# Designing a minibinder for RepC

The target is replication initiation protein RepC from Erythrobacter donghaensis.

Target sequence: MTRKEAHLLFTSGREFIPATDDHQDWIIAACDIGKKLNINPRLMAKGFETLGIEQMLWGLHIVQWRVTEGMIDKNAGAYFNGMLRKAQTNELDLDRTIWGIRTEMGLRN

Starting binder: MDKEELELLLIFMDAAEEVVEEAKENGETDLTEDELVKKVIKHVKKRIKKKKNKKKLSKLMKKLDAAKIISAILKIMWGFPSN

Backbone model:
């Protein structure tokens, strides 16, 4: 997932796409999403530890987008925690999740 | 991604949580963002000194804008205005 691809896919979260590919900007963007979604700080730390910086950012973008689209019945933290549980059991594949979202939105180009 | 980069980020988050908890327990609700960042930096440096890889972590911390990253973390924990 590139920043340009994220800009096309996550239309409701463009303000959280980092300006550069520097990991410092990605950490800050992830924290900004976590603040907006009111995700527990300890859960944020667990997310970084489980996913690493790059997948943490894209995982949070997925959550932010699904919340904004009204696809989540429970709070963002609970959804994100479920994502982390899948990652801990090697059942999470964010690239496949993103491809599924892209297909759902009809962005085949 | 560098293993030390992630380890240092987790140290930043742990230190920030500790500083916030101490400030709340002491009733220090008037602390500015700059004051909190300075306190967190002190706690980060103390934690790095206890690590096997302290030289690598110290070098990495000098390359990063630690104050900027810690400020973003504190916005999650302390509730500074985001805009």
């Amino acid at each position: 997932m590139t920043r340009k691809e994220a800009h096309l896919l996550f239309t409701s979260g463009r303000e959280f796409i980092p300006a550069t590919d520097d990991h410092q900007d990605w950490i800050i963007a992830a924290c900004d999403i976590g603040k907006k979604l009111n995700i527990n700080p300890r859960l944020m730390a667990k997310g970084f530890e489980t996913l690493g910086i790059e997948q943490m950012l894209w995982g949070l973008h997925i959550v932010q987008w699904r919340v904004t689209e009204g696809m989540i019945d429970k709070n963002a933290g609970a959804y994100f925690n479920g994502m982390l549980r899948k990652a801990q059991t090697n059942e999470l594949d964010l690239d496949r999740t993103i491809w599924g979202i892209r297909t759902e939105m009809g962005l085949r180009n | 991604m560098d293993k030390e980069e992630l380890e240092l980020l987790l140290i930043f988050m742990d230190a920030a949580e500790e500083v916030v908890e101490e400030a709340k327990e002491n009733g220090e609700t008037d602390l500015t963002e700059d004051e909190l960042v300075k306190k967190v930096i002190k706690h980060v440096k103390k934690r790095i000194k206890k690590k096997k890889n302290k030289k690598k972590l110290s070098k990495l911390m000098k390359k990063l804008d630690a104050a900027k990253i810690i400020s973003a973390i504190l916005k999650i924990m302390w509730g500074f205005p985001s805009n």

All structures and binding effects described here come from computation, not from measurement.

## L9F

What happens when Leu9, in the binder's first helix, becomes phenylalanine? The substitution is predicted to diminish binding greatly, so the starting binder remains the working design. Both side chains rest against the target's Ile27 and Phe48. The ring finds no new partner and may be too bulky for this hydrophobic spot.

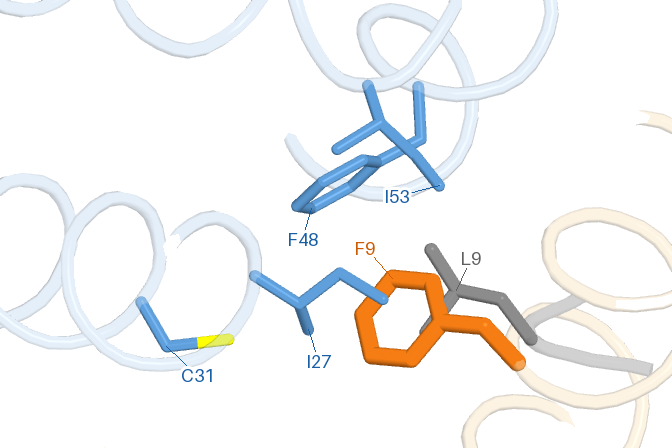
L9F near target Ile27, Cys31, Phe48 and Ile53, with the old side chain gray, the new one orange and target residues blue. These views use one predicted model apiece and draw its polar contacts as dashes; a bond that most other predictions lack is treated as absent in the text.

## M13F

How does phenylalanine fare one turn along, in place of Met13? This mutant comes out ahead in the prediction and becomes the working design. Like methionine, the ring lies against target Met44, Ala45 and Phe48. A flat, less flexible side chain probably covers this nonpolar patch better and gives up less freedom on binding.

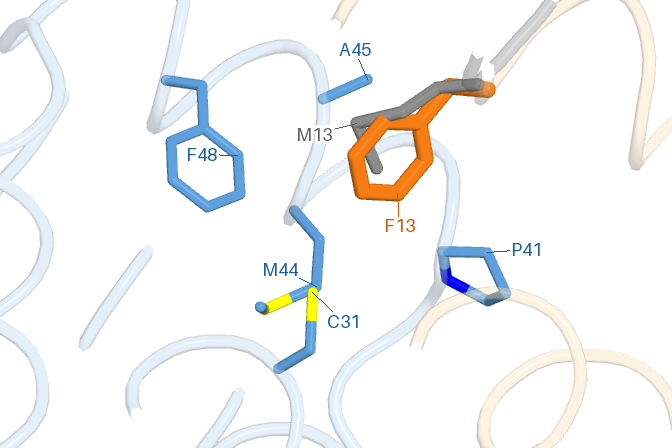
M13F among target Cys31, Pro41, Met44, Ala45 and Phe48.

## L10V + F13L + E21I + K75H

What comes of making L10V, F13L and E21I in helix 1, with K75H in helix 4? The result is a far poorer predicted binder and is dropped. Val10 keeps target Glu49 but loses Ala45, while Leu13 keeps Ala45 but loses Met44 and Phe48. Ile21 cannot form glutamate's salt bridge to target Arg42, and position 75 still only grazes target Lys35. Thinner hydrophobic packing is a likely cause, though no substitution is tested alone.

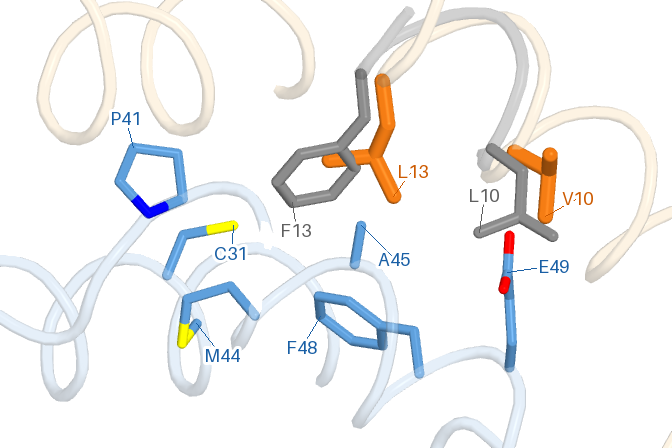
F13L and L10V facing target Met44, Ala45, Phe48 and Glu49.

## E5K

Does reversing the charge of Glu5 in helix 1 matter? Predicted binding is about the same, and Glu5 stays. Lysine gives up the hydrogen bond to target His23 but still leans on that residue and Ile53, which suggests that the bond contributes little.

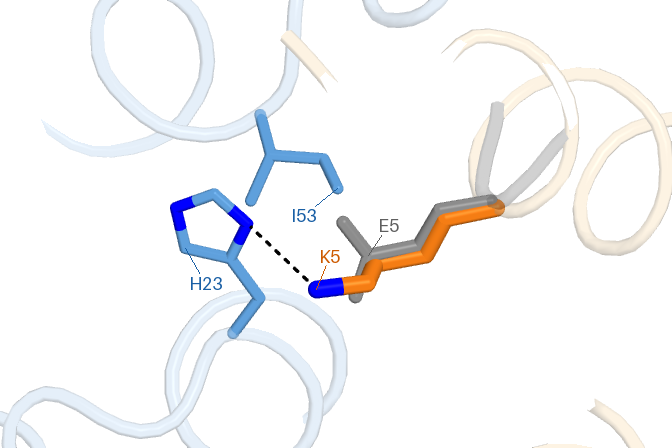
E5K beside target His23 and Ile53.

## E5D + E21K + F80Y

What if E5D and E21K in helix 1 accompany F80Y in the C-terminal loop? The mutant draws roughly level in silico and is not kept. The shorter Asp5 only brushes target His23, and Lys21 loses the salt bridge to target Arg42. Where Phe80 skimmed target Lys35, Tyr80 settles along Asn38, Ile39, Asn40 and Pro41. Gains and losses may cancel.

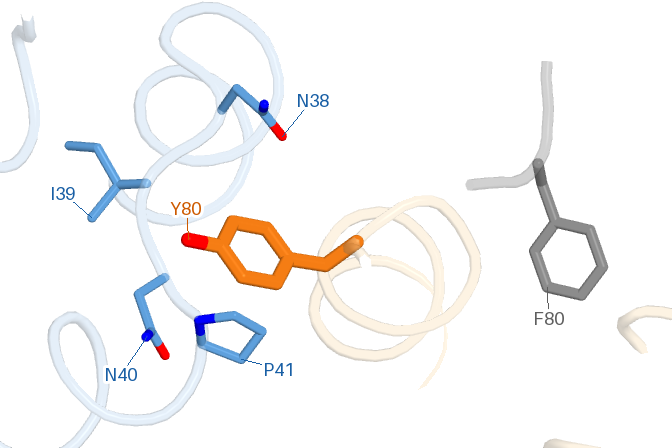
F80Y by target Asn38, Ile39, Asn40 and Pro41, with the old binder overlaid on the new pose.

## I76F

How does the design respond to phenylalanine in place of Ile76 in helix 4? It underperforms badly in silico, so Ile76 stays. Either residue contacts target Cys31, Lys35, Pro41 and Met44. With the partners unchanged, shape is the likely problem: a broad ring may fit poorly where a compact, branched side chain sits well.

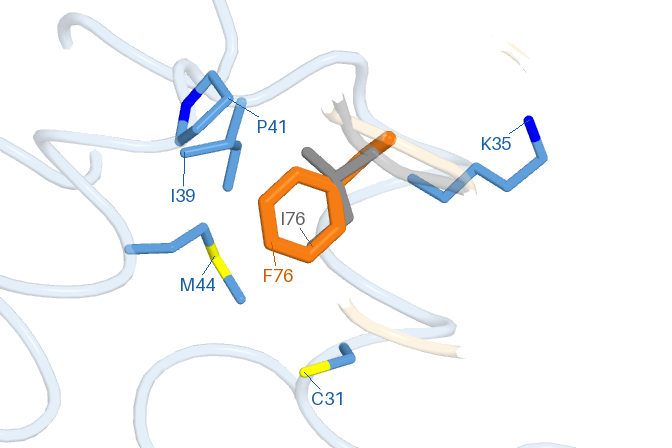
I76F amid target Cys31, Lys35, Ile39, Pro41 and Met44.

## L9V + E17W + L64M + I76F

And if I76F comes with L9V and E17W in helix 1 and L64M in a loop? This mutant comes out behind in the prediction and is set aside. Trp17 lies against target Pro41 and Arg42 but forfeits glutamate's salt bridge to the arginine. The other substituted positions keep their partners. The setback is smaller than with I76F alone, so its companions may partly compensate.

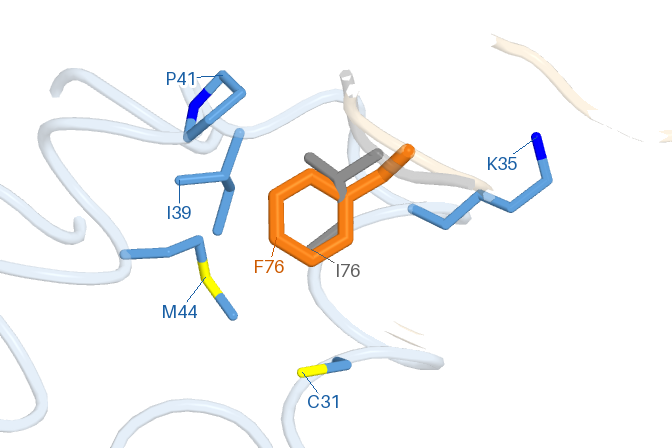
I76F in the combined mutant, with target Cys31, Lys35, Pro41 and Met44.

## I69F

What does phenylalanine do in place of Ile69, earlier in helix 4? It is far inferior by the score and is not adopted. The ring adds target Ile27 to the existing contacts with Gln24 and Ile28, but binder Asp65 loses its backbone hydrogen bond to Gln24. The extra bulk may push the neighboring loop out of position.

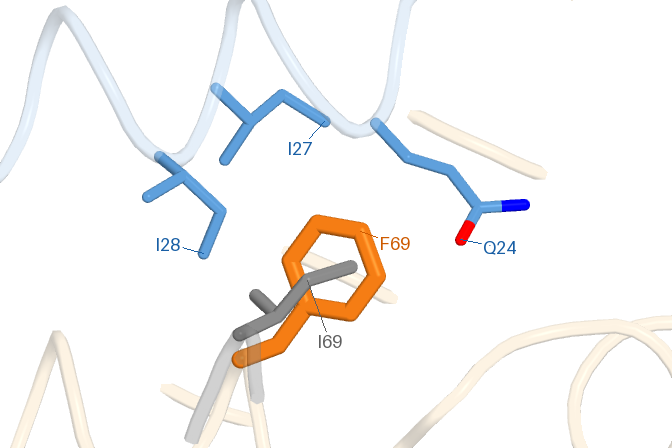
I69F against target Gln24, Ile27 and Ile28.

## L64V

Does shortening Leu64 to valine, in the loop before helix 4, make a difference? The prediction hardly moves, and the working design keeps leucine. Both residues touch target Gln24, so this contact seems tolerant of a smaller side chain.

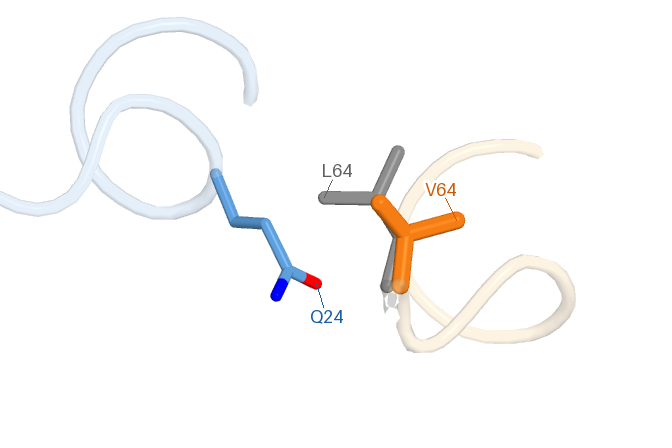
L64V next to target Gln24.

## D2K + L31P + L64V

How does L64V fare alongside D2K in helix 1 and L31P in another loop? Together they are predicted to boost binding, and all three enter the working design. Neither position 2 nor position 31 holds a steady target contact before or after, and Val64 now only grazes target Gln24. Binder Lys75 gains a backbone hydrogen bond to target Lys35. Since L64V alone is neutral, the other substitutions probably matter, but the contacts do not show how.

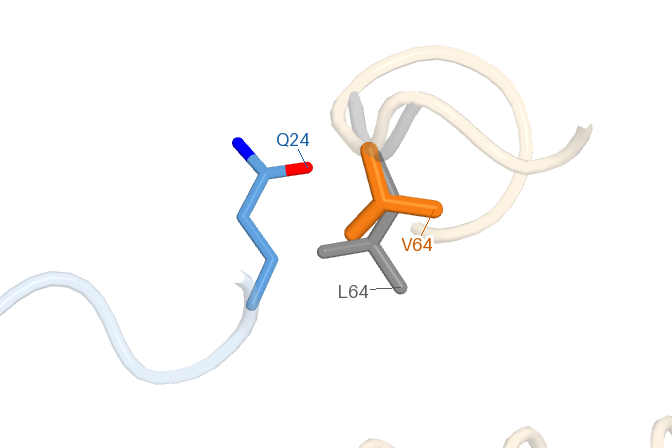
L64V in the combined mutant, beside target Gln24.

## L10Y + I69V + A72Q

What follows from L10Y in helix 1 with I69V and A72Q in helix 4? The mutant falls far behind in the prediction and is discarded. In the working design, Leu10 meets target Ala45 and Glu49, Ile69 meets Gln24 and Ile28, and Ala72 also meets Ile28. The mutant cannot be placed reliably on the target, so its contacts offer no explanation.

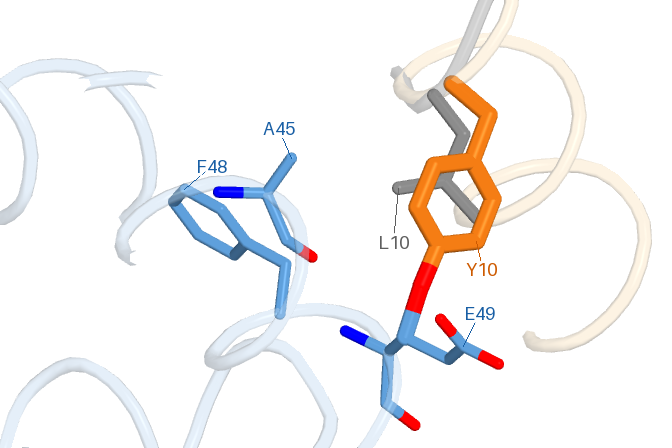
L10Y with target Ala45, Phe48 and Glu49.

## L6Y + K75W + M77L + G79D

Where does L6Y in helix 1 lead when joined by K75W, M77L and G79D around the end of helix 4? It gives a much poorer predicted binder, and nothing is kept. Tyr6 retains target Phe48 and Glu49, Leu77 retains Pro41, and Trp75 adds packing against Lys35 to the backbone hydrogen bond. Asp79 loses only a faint touch on that target lysine. These modest contact changes do not account for so large a drop.

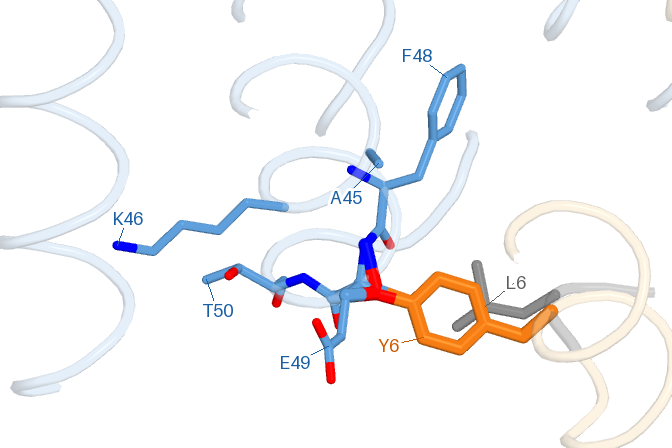
L6Y near target Ala45, Lys46, Phe48, Glu49 and Thr50.

## F13H + G79K + S82G

What is the effect of F13H in helix 1, with G79K and S82G in the C-terminal loop? The set is predicted to diminish binding and is left behind. His13 hydrogen-bonds to the backbone of target Pro41 and keeps Ala45, but lets go of Met44 and Phe48. Both loop positions lose glancing contacts with target Lys35. The polar ring plausibly sacrifices more in hydrophobic packing than its bond returns, though its effect is not isolated.

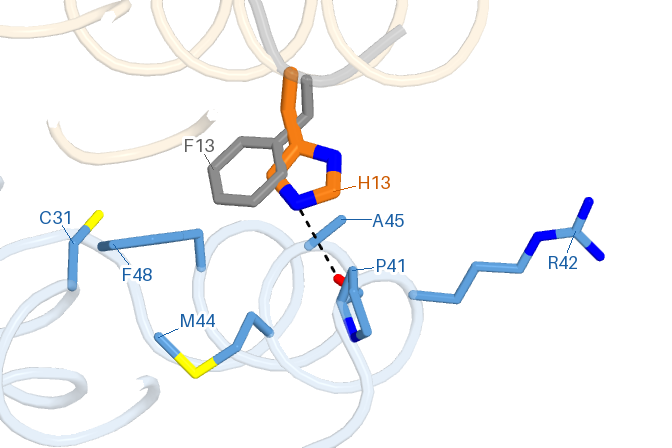
F13H facing target Pro41, Met44, Ala45 and Phe48.

## L6D + L9W + M77Y

How do L6D and L9W in helix 1 perform with M77Y in helix 4? They underperform by a wide margin in silico, leaving the working design unchanged. Asp6 leaves target Phe48 and Glu49 and merely skims Gly52 and Ile53. Trp9 keeps target Ile27 but trades Phe48 for His23 and Gln24, while Tyr77 stays on Pro41. Removing both leucines from the target's Phe48 ring is a plausible cause.

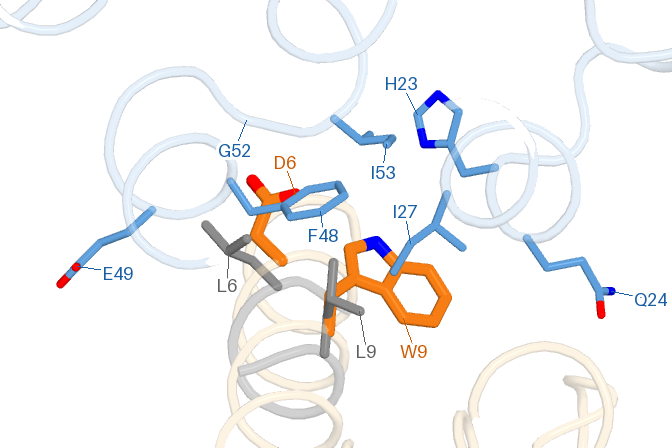
L9W and L6D with target His23, Gln24, Ile27, Phe48, Glu49 and Ile53.

## L9M

What about methionine, similar in size, for Leu9 in helix 1? This mutant is inferior by the score, so leucine stays. Met9 holds target Ile27 but loses Phe48, suggesting that a compact, branched side chain bridges them better than a flexible, unbranched one.

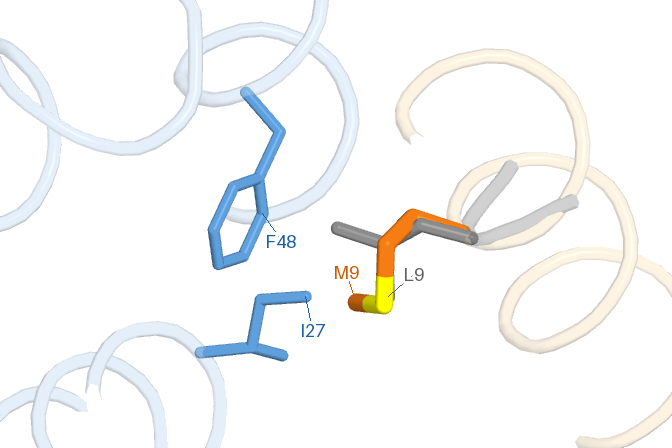
L9M beside target Ile27 and Phe48.

## E5L + L9T + D65N + M77A

What happens with E5L and L9T in helix 1, D65N in a loop and M77A in helix 4? The mutant outperforms the working design in silico and replaces it. Leu5 exchanges glutamate's hydrogen bond to target His23 for packing against His23, Ile27 and Ile53. The other positions keep their target partners: Ile27 and Phe48 for Thr9, a backbone hydrogen bond to Gln24 for Asn65, and Pro41 for Ala77.

Elsewhere, binder Lys2 gains a salt bridge to target Glu54, Leu6 reaches target Ile53 in place of Glu49, and Phe13 reaches target Cys31. Broader hydrophobic contact along helix 1 may explain the gain, but the credit belongs to the set.

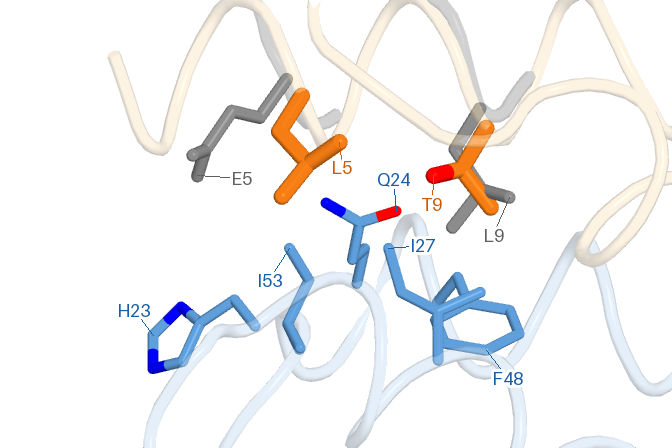
E5L and L9T against target His23, Gln24, Ile27, Phe48 and Ile53.

## L5M + L10N + A72W

How do L5M and L10N in helix 1 combine with A72W in helix 4? They make a poorer predicted binder and are not carried forward. Met5 adds target Gln24, and Trp72 presses on target Ile28, Cys31 and Asp32, which alanine only brushes. The polar Asn10, however, loosens leucine's hold on target Ala45 and Glu49. That loss may outweigh the additions, or tryptophan may crowd the interface.

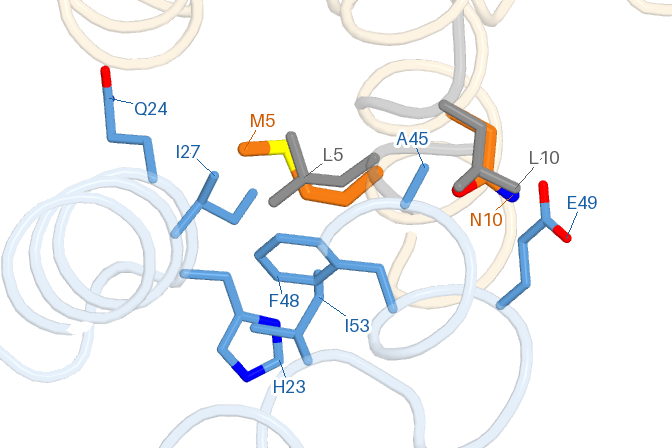
L5M and L10N near target His23, Gln24, Ile27, Ala45, Glu49 and Ile53.

## K2A + K24R + H43Q + K75R

What do K2A and K24R in helix 1, H43Q in helix 2 and K75R in helix 4 do together? Predicted binding is essentially unchanged, and the working design stands. Ala2 loses the salt bridge to target Glu54 and the contact with His23. Binder positions 24 and 43 have no lasting target contact, and Arg75 preserves the backbone hydrogen bond to target Lys35. The salt bridge appears dispensable in this combination.

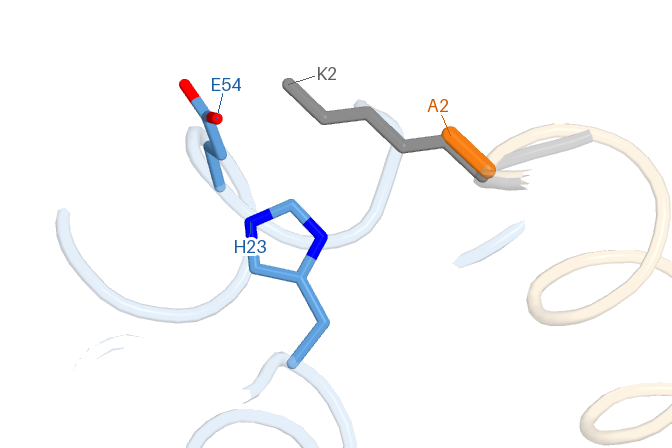
K2A by target His23 and Glu54.

## E17D + I73L + I76V + A77R

How does E17D in helix 1 fare with I73L, I76V and A77R in helix 4? The mutant comes out behind in the prediction and is not kept. Asp17 retains the salt bridge to target Arg42 but loses Pro41, and position 73 still just skims target Cys31. Val76 keeps target Cys31 and Pro41 while losing Gly34, Lys35, Asn40 and Met44. Arg77 swaps target Pro41 for a hydrogen bond to Asn38. Reduced packing, especially at binder position 76, is a reasonable but unproven explanation.

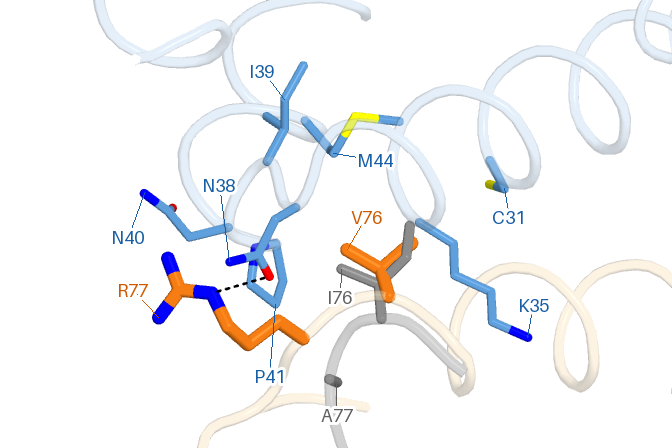
I76V and A77R among target Cys31, Lys35, Asn38, Asn40, Pro41 and Met44.

## The resulting design

The best design overall carries D2K + E5L + L9T + M13F + L31P + L64V + D65N + M77A. It is a far better predicted binder than the start, and its interface is modelled with confidence.

Final sequence: MKKELLELTLIFFDAAEEVVEEAKENGETDPTEDELVKKVIKHVKKRIKKKKNKKKLSKLMKKVNAAKIISAILKIAWGFPSN

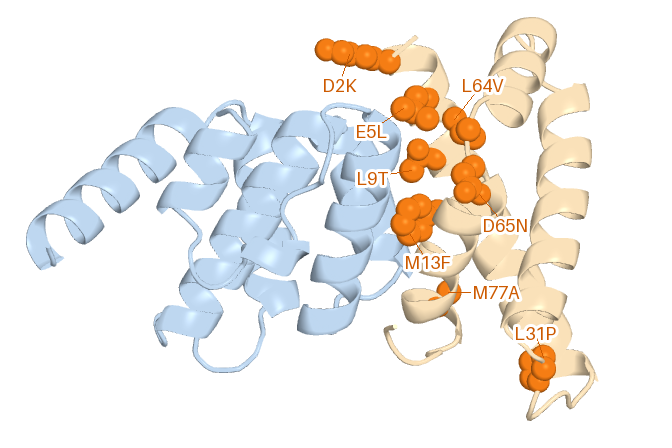
The whole final complex, with the target pale blue, the binder pale orange and side chains that differ from the start as orange spheres.

## What RepC wants from a binder

The predictions favor a largely hydrophobic face, built from helices 1 and 4, with closely fitted side chains. Binder position 13 does best with phenylalanine over target Met44, Ala45 and Phe48. Position 76 favors isoleucine against target Cys31, Pro41 and Met44, as does position 69 against target Ile28. Position 9 suits a compact, branched residue, leucine or threonine, that reaches both Ile27 and Phe48 on the target. Leucines at binder positions 5, 6 and 10 extend this face, although their support comes from combined substitutions.

Around that core, the best design pairs Glu17 with target Arg42 and makes backbone hydrogen bonds to target Gln24 and Lys35. Binder positions 2 and 64 appear more forgiving.

The predictions most clearly disfavor phenylalanine at binder positions 9, 69 and 76, and to a lesser degree methionine at 9. With less certainty, they argue against smaller or more polar residues at 6, 10 and 13, against valine at 76, and against substitutions that pull the binder away from the target's Phe48 or Met44.